# Substitutions in a helical minibinder against a DUF1838 domain-containing protein

The target is a DUF1838 domain-containing protein from Gammaproteobacteria.

Target sequence: MNCALPRPICRARHLLHAACVAIAAGLAAPTAAAEFPDVSDPRTAMETWLRLKGDIAGGVTYEWATGTAYGVPQDADGVALFSIESVTIRQFRRLAEDLYEERTIACRLYRDAVSGAFIDEFVNPLTGKRTELRIPCGSGQPVRYSPERVALLVDVPWESSILDRPVTLELLRAGDEVIIRRRAFSAFTPAGGKVRRELAIDTFTLPAASLADPGITSLAPSYSWDAVRDWSGFLDMGDLPGHMYWSVVGKNFRRAEELPAEFRAELEERDPGVLERTPDWEAGHD

Starting binder sequence: MLVTQEELLKEVEKYKKITKKYPNSKKADKYFNLLIRQHQNGKVEFDKDQLKKVLDKILEIAKE

Predicted starting complex, target first:
């Protein structure tokens, strides 16, 4: 063990100047090493995910994201269709020892892929069709997390098909940092339709010391979300073969004022007071 | 033939006008907004008959 990390060290081979790197001369107790959570353990993976996505202690977080959706025709280079900028206001509650519920308010705005101006429609460069992009802010379906599964609370009057599996994480050490990835494969079949597929990859980068400290209930990593999916139905792509690629980056914030100022102003104009709202835990079941 | 987002929004607005008068109109509005978001995110797809069935179910929820 080198003593470069100060410094959870237990080995004092020596003594007074050992304030630098020492291990005690008596019988050495095992040093409480700065061990990362063992994400192969299902409970640890679930809890780590909650610390990555928000505040496992139940505080409000603001997940900001920005990126571009590309259309990728089968035999051509990808082309930018539009950009997005979004916030997810997220809260967790612990319902039982091994059970958390997530509730959210999500807003997404669209920007022109070239100018960056906020837009509510675009002309699709692959089809020439005008497409409306505006969507309202709104609550998502609640999600429940346990070591055994991630479950979307299905209280909707339409068919929903999301694979219900445990959180699985891949953790890589990179010096003073860690890289954590989650891959999610989704598939659904609309009634009478074709299977639609999405591969989504969350990648998080954060200080190793933060991950190792269980007192940090919200890790607030830098992250990316990359997704390859079938053409979205709203684009009306017809029979054009190809797919979409979504390239998104983001951060978690603790306060709405940390969001980019132009984005906050546009949200306030469109939905006054939305950034002062928090997820509604009382009205979910009228 | 799958509905476009523009067609879905138009139908949702028609149903919102109807549901406004019912006791559970707030719950119906939550479902309408979630439907819009999921459709634009590519998480659901409908033909016209399927969309009508979904919107009729939301209307019945509004009446409860």

Every structure and binding effect described here is a computed estimate, not a measurement, and would need experiments to confirm it.

## V44A/K57R

This candidate trims V44, in the loop after helix 2, and swaps one basic residue for another at K57 on helix 3. Computed binding is about unchanged, so the parent sequence stays as it is. V44 only grazes target W158 and E159, and A44 only grazes P190 and A191. Both K57 and R57 lie against target P157. The likely reason is that neither substitution alters much: a light contact stays light, and a long basic chain replaces another.

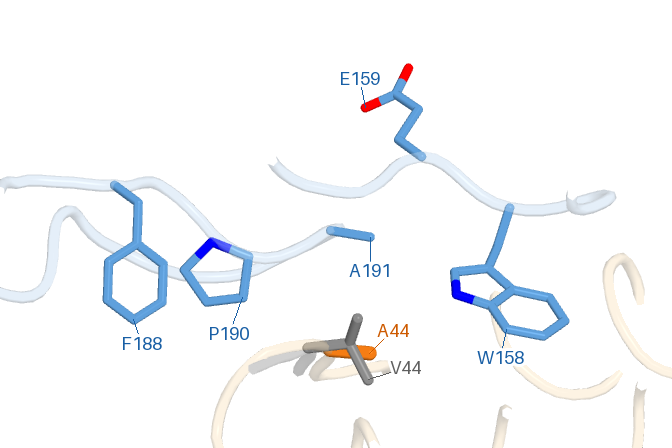
Close-up of V44A, with the old side chain in gray, the new one in orange, and target residues W158, E159, F188, P190 and A191 in blue. The close-ups each come from a single predicted structure, whose polar contacts are dashed; the text counts only contacts that most of the models share.

## R37M/N41D

Both substitutions are on helix 2. Computed binding goes up, and this candidate becomes the parent sequence. R37 touches target I135 and G138 and hydrogen-bonds to the backbone of S139; M37 gives that up for a faint contact with A106. N41 hydrogen-bonds to target R108, while D41 forms a salt bridge with it and also touches P6. Pairing an acid with R108 is a plausible source of the gain, but the two changes are not separated.

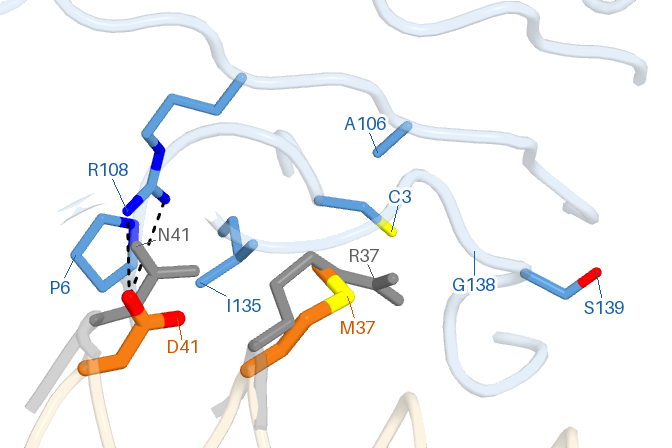
Close-up of R37M and N41D with target residues C3, P6, A106, R108, I135, G138 and S139.

## L34I/D41H

Here L34, in the middle of helix 2, becomes its branched isomer, and the new D41 becomes histidine. Computed binding goes down by a large margin, and the parent sequence is kept. In the parent, L34 sits against target Q141 and W158, and D41 holds its salt bridge with R108. The new side chains cannot be placed reliably in the model, so there are no replacement contacts to read. Losing the acid opposite R108 may contribute, though L34I could matter just as much.

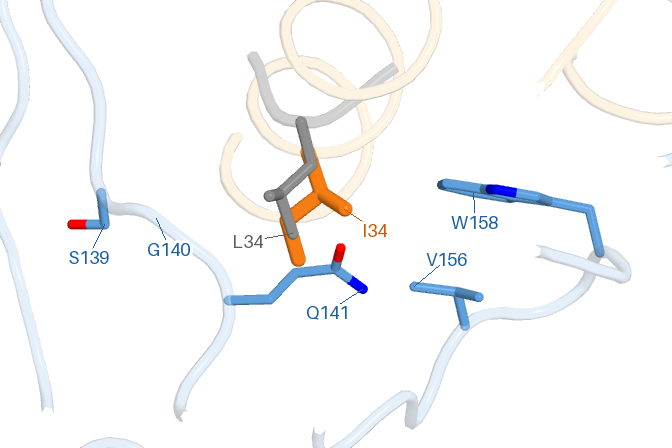
Close-up of L34I with target residues S139, G140, Q141, V156 and W158.

## L34F/Q38L

This candidate puts an aromatic ring at 34 and a greasy side chain at 38, one turn further along helix 2. Computed binding drops sharply, and the substitutions are not carried forward. Q38 normally hydrogen-bonds to target Q141 and W158 while also lying against W158. Leucine cannot make those hydrogen bonds, which probably hurts, but F34 changes at the same time and neither new side chain has a dependable position.

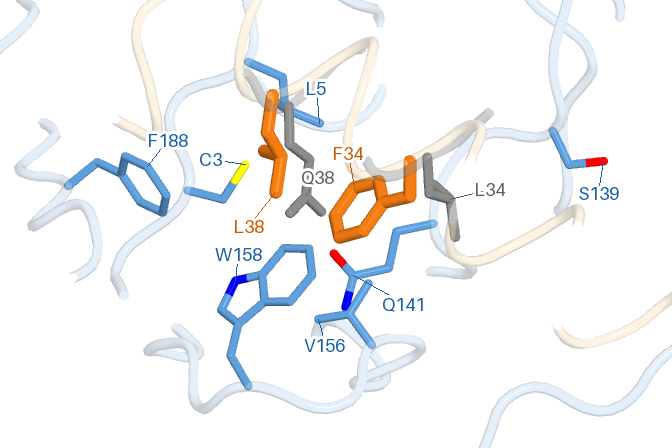
Close-up of L34F and Q38L with target residues C3, L5, S139, Q141, V156, W158 and F188.

## L34S/V54M

Position 34 now gets a small polar residue, and V54 on helix 3 gets a longer, more flexible one. Computed binding goes down, and the parent sequence stands. L34 and V54 both rest against target W158. Serine offers much less nonpolar surface to that aromatic ring, a reasonable explanation for the loss. The predicted placement is too uncertain to show what M54 does, so its share is unknown.

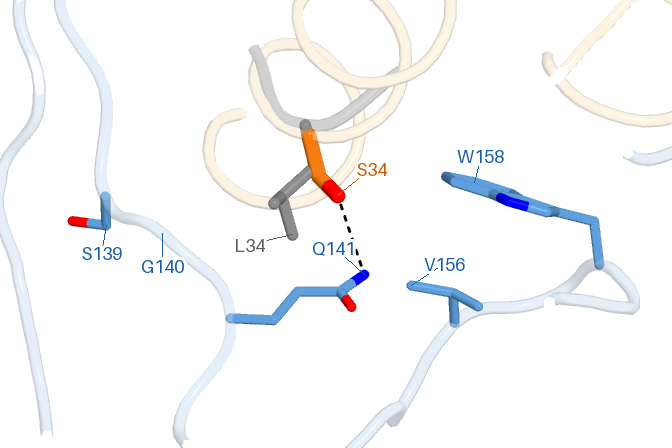
Close-up of L34S with target residues S139, G140, Q141, V156 and W158.

## L34K/Q38I

A positive charge goes in at 34 and a branched nonpolar side chain at 38. Computed binding goes down greatly, so both are dropped. The parent pairs a nonpolar L34 with a hydrogen-bonding Q38 around target Q141 and W158; this candidate reverses that polarity at both positions. That reversal is the likely problem, although the model gives no trustworthy new contacts and cannot divide the blame.

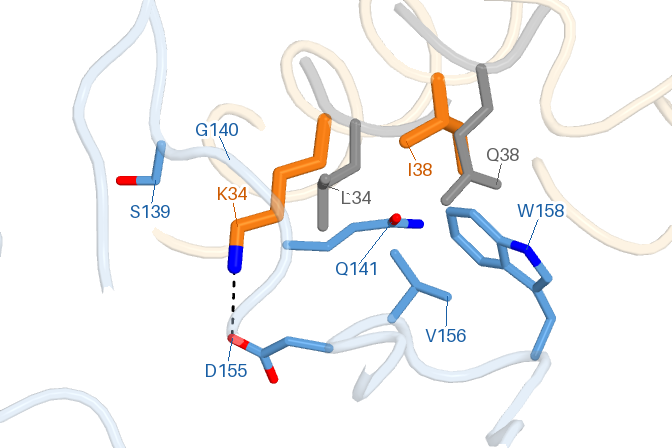
Close-up of L34K and Q38I with target residues S139, G140, Q141, D155, V156 and W158.

## Y31I/I36W

Both substitutions are on helix 2, one removing an aromatic residue and the other adding one. Computed binding goes down, and the parent sequence remains. Y31 hydrogen-bonds to the backbone of target D155 and covers D155, V156, P157 and W158; I31 keeps only W158. I36 touches I135 and P136, while W36 keeps only P136. Isoleucine has no hydroxyl and less surface, which may explain much of the loss, but W36 is not cleared.

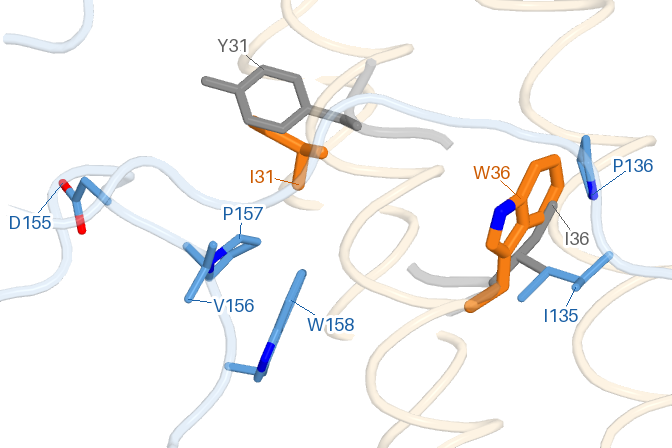
Close-up of Y31I and I36W with target residues I135, P136, D155, V156, P157 and W158.

## K57Q

This single substitution removes the charge at 57 on helix 3. Computed binding is essentially level, and the parent sequence keeps K57. Lysine and glutamine both lie along target P157. Proline offers no charge to pair with, so the contact probably depends little on the positive group.

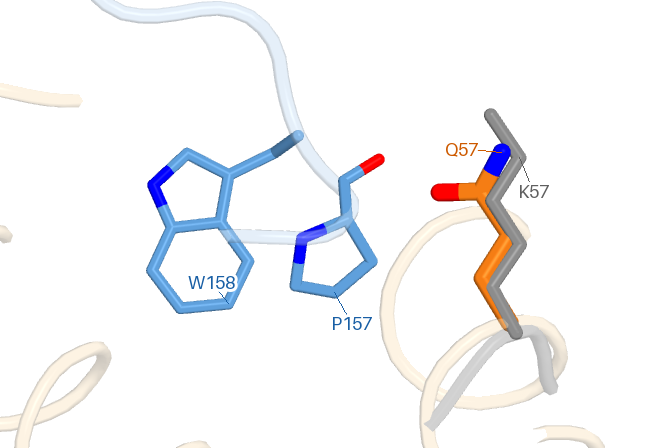
Close-up of K57Q with target residues P157 and W158.

## E13R/F32L

E13 on helix 1 switches from acid to base, and F32 on helix 2 becomes a smaller nonpolar residue. Computed binding goes up, and both changes enter the parent sequence. E13 makes no lasting contact with the target, whereas R13 forms a salt bridge with target E132. Opposite charges make a sensible explanation. Residue 32 does not touch the target before or after, so any effect of F32L would be indirect and remains unresolved.

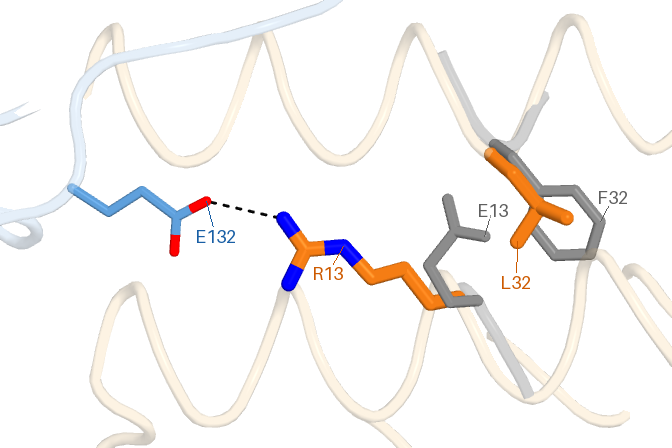
Close-up of E13R and F32L with target residue E132.

## Q40M

This is one change on helix 2, from a polar side chain to a flexible nonpolar one. Computed binding goes up, and M40 joins the parent sequence. Q40 hydrogen-bonds to target Y110 and to the backbone of L133. M40 loses both bonds yet still covers Y110, I135 and F234. The inference is that nonpolar contact is worth more than those hydrogen bonds in this largely hydrophobic spot.

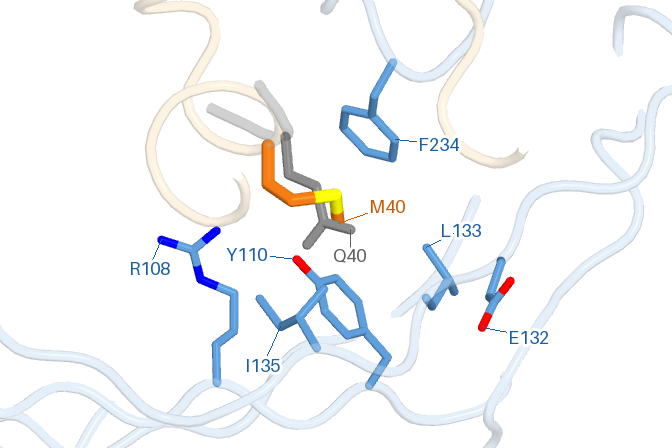
Close-up of Q40M with target residues R108, Y110, E132, L133, I135 and F234.

## Q5H/L8F/K43L

Two substitutions fall on helix 1 and one in the loop after helix 2. Computed binding goes up, and all three are carried forward. H5 keeps the hydrogen bond to the backbone of target E132 and the contact with F234, loses T131, and gains a hydrogen bond from its own backbone to D236. Residue 8 does not touch the target in either form. L43 keeps the backbone-to-backbone hydrogen bond with A191 that K43 makes. These modest shifts do not clearly explain the gain or show which change matters.

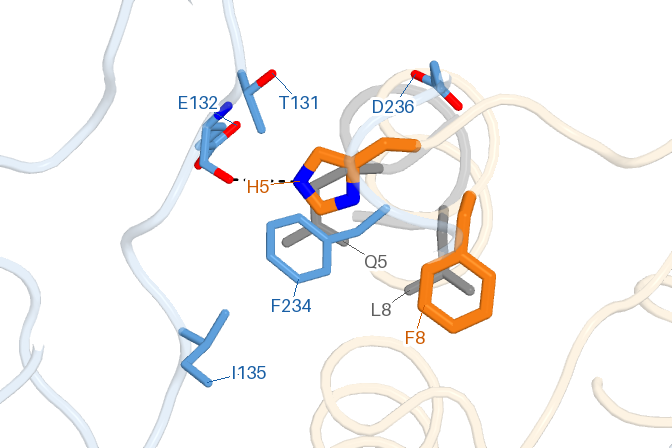
Close-up of Q5H and L8F with target residues T131, E132, I135, F234 and D236.

## N33M/K57Y

N33 on helix 2 becomes nonpolar, and K57 on helix 3 becomes aromatic. Computed binding goes down, and the parent sequence is unchanged. The direct contacts look sound: M33 stays on target P136, and Y57 keeps P157 while adding W158. However, the unchanged Y31 loses its contacts with P157 and W158. The bulkier Y57 may be crowding that shared surface, but N33M is not ruled out.

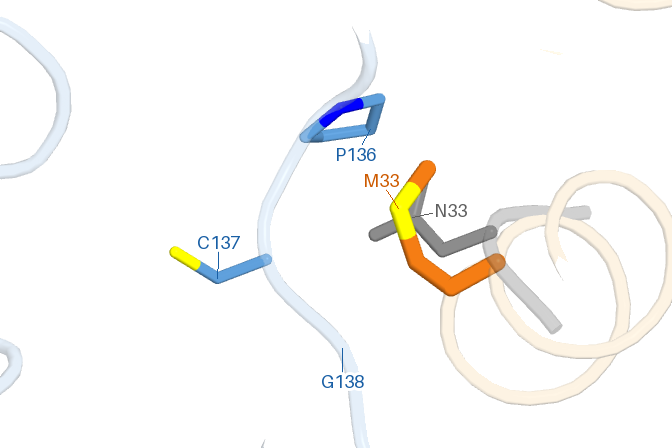
Close-up of N33M with target residues P136, C137 and G138.

## N33G/M40W

Here N33 loses its side chain, and M40 becomes a large aromatic. Computed binding goes down, and neither is kept. G33 no longer reaches target P136. W40 looks busier than M40, with a hydrogen bond to Y110 and contacts with L133, R134, I135 and F234, but Y31 loses its hydrogen bond to the D155 backbone and its contact with W158. Glycine also tends to loosen helices, one possible cause among several.

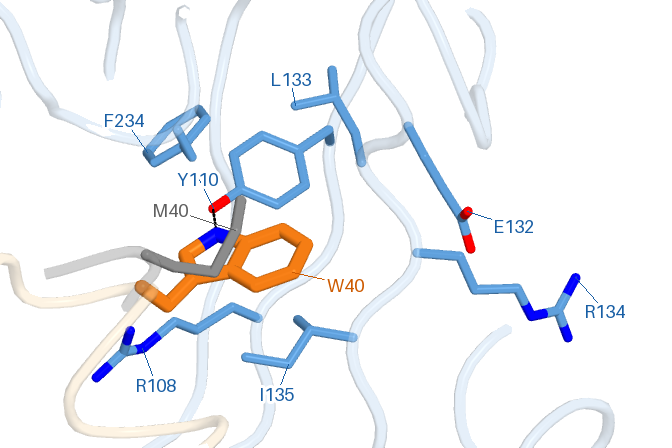
Close-up of M40W with target residues R108, Y110, E132, L133, R134, I135 and F234.

## L9Q/I36F/E45W

This candidate changes helix 1, helix 2 and the following loop together. Computed binding falls heavily, and the parent sequence stays. Q9 still touches target E132 and adds a hydrogen bond to it. F36 keeps I135 but loses P136. W45 gains contact with G193 and G233 but cannot form the salt bridge that E45 makes with R196. Losing that charge pair is a plausible cause, though three simultaneous changes prevent a firm assignment.

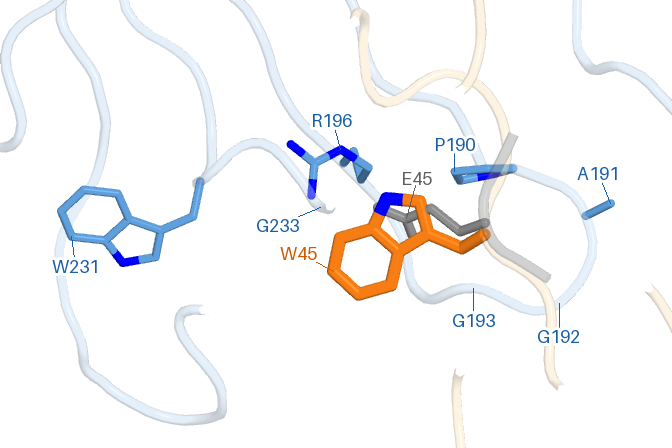
Close-up of E45W with target residues P190, A191, G192, G193, R196, W231 and G233.

## L34W

This candidate tests position 34 alone, with a much larger aromatic side chain. Computed binding goes down, and L34 stays. W34 touches more of the target than leucine does, reaching S139, Q141, P142 and V156 as well as G140 and W158, and it hydrogen-bonds to the S139 backbone. Those contacts do not explain the loss. The extra bulk may carry a cost elsewhere, since E45 and V44 each lose some contact in the loop.

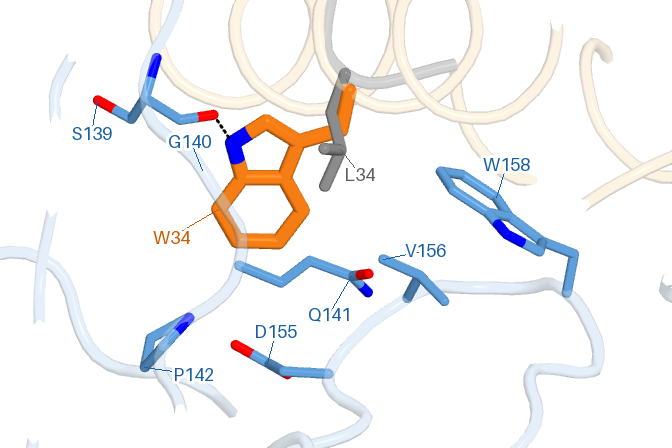
Close-up of L34W with target residues S139, G140, Q141, P142, D155, V156 and W158.

## The best design

The overall best is the parent sequence carrying Q5H, L8F, E13R, F32L, R37M, Q40M, N41D and K43L. Its computed binding is far above that of the starting binder.

Final binder sequence: MLVTHEEFLKEVRKYKKITKKYPNSKKADKYLNLLIMQHMDGLVEFDKDQLKKVLDKILEIAKE

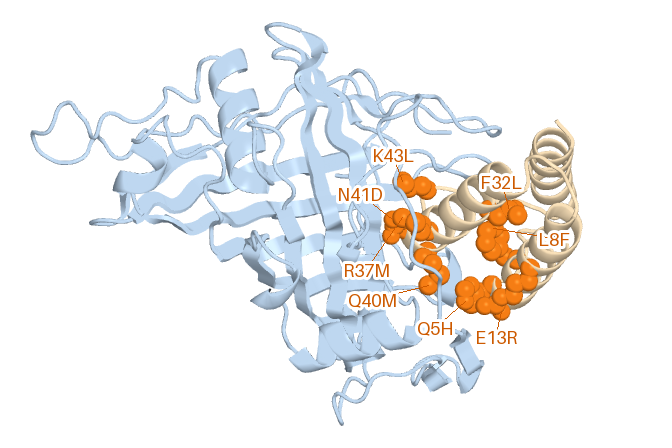
The whole final complex, with the target in pale blue, the binder in pale orange, and the side chains that differ from the start as orange spheres.

## What this target wants from a binder

The predictions favor a binder whose helix 2 carries most of the interface. Around target W158, they favor leucine at 34: tryptophan alone lowers computed binding, and isoleucine, phenylalanine, serine and lysine all appear in losing pairs. Keeping Y31 and Q38 also looks prudent, since every candidate that replaces either one loses, though always alongside another change.

Near target I135 and F234, position 40 suits a flexible nonpolar side chain; methionine beats glutamine in a direct comparison, while tryptophan fails only in company with N33G. Retaining N33 and I36 is the cautious choice, again from combined changes.

Charge should complement the target: a base at 13 facing E132, an acid at 41 facing R108, and an acid at 45 facing R196. Each idea fits the contacts, but none is tested alone. Position 57 is more forgiving, accepting lysine or glutamine equally and probably arginine, while tyrosine appears only in a losing pair. Above all, more contacts do not guarantee stronger predicted binding, as L34W shows.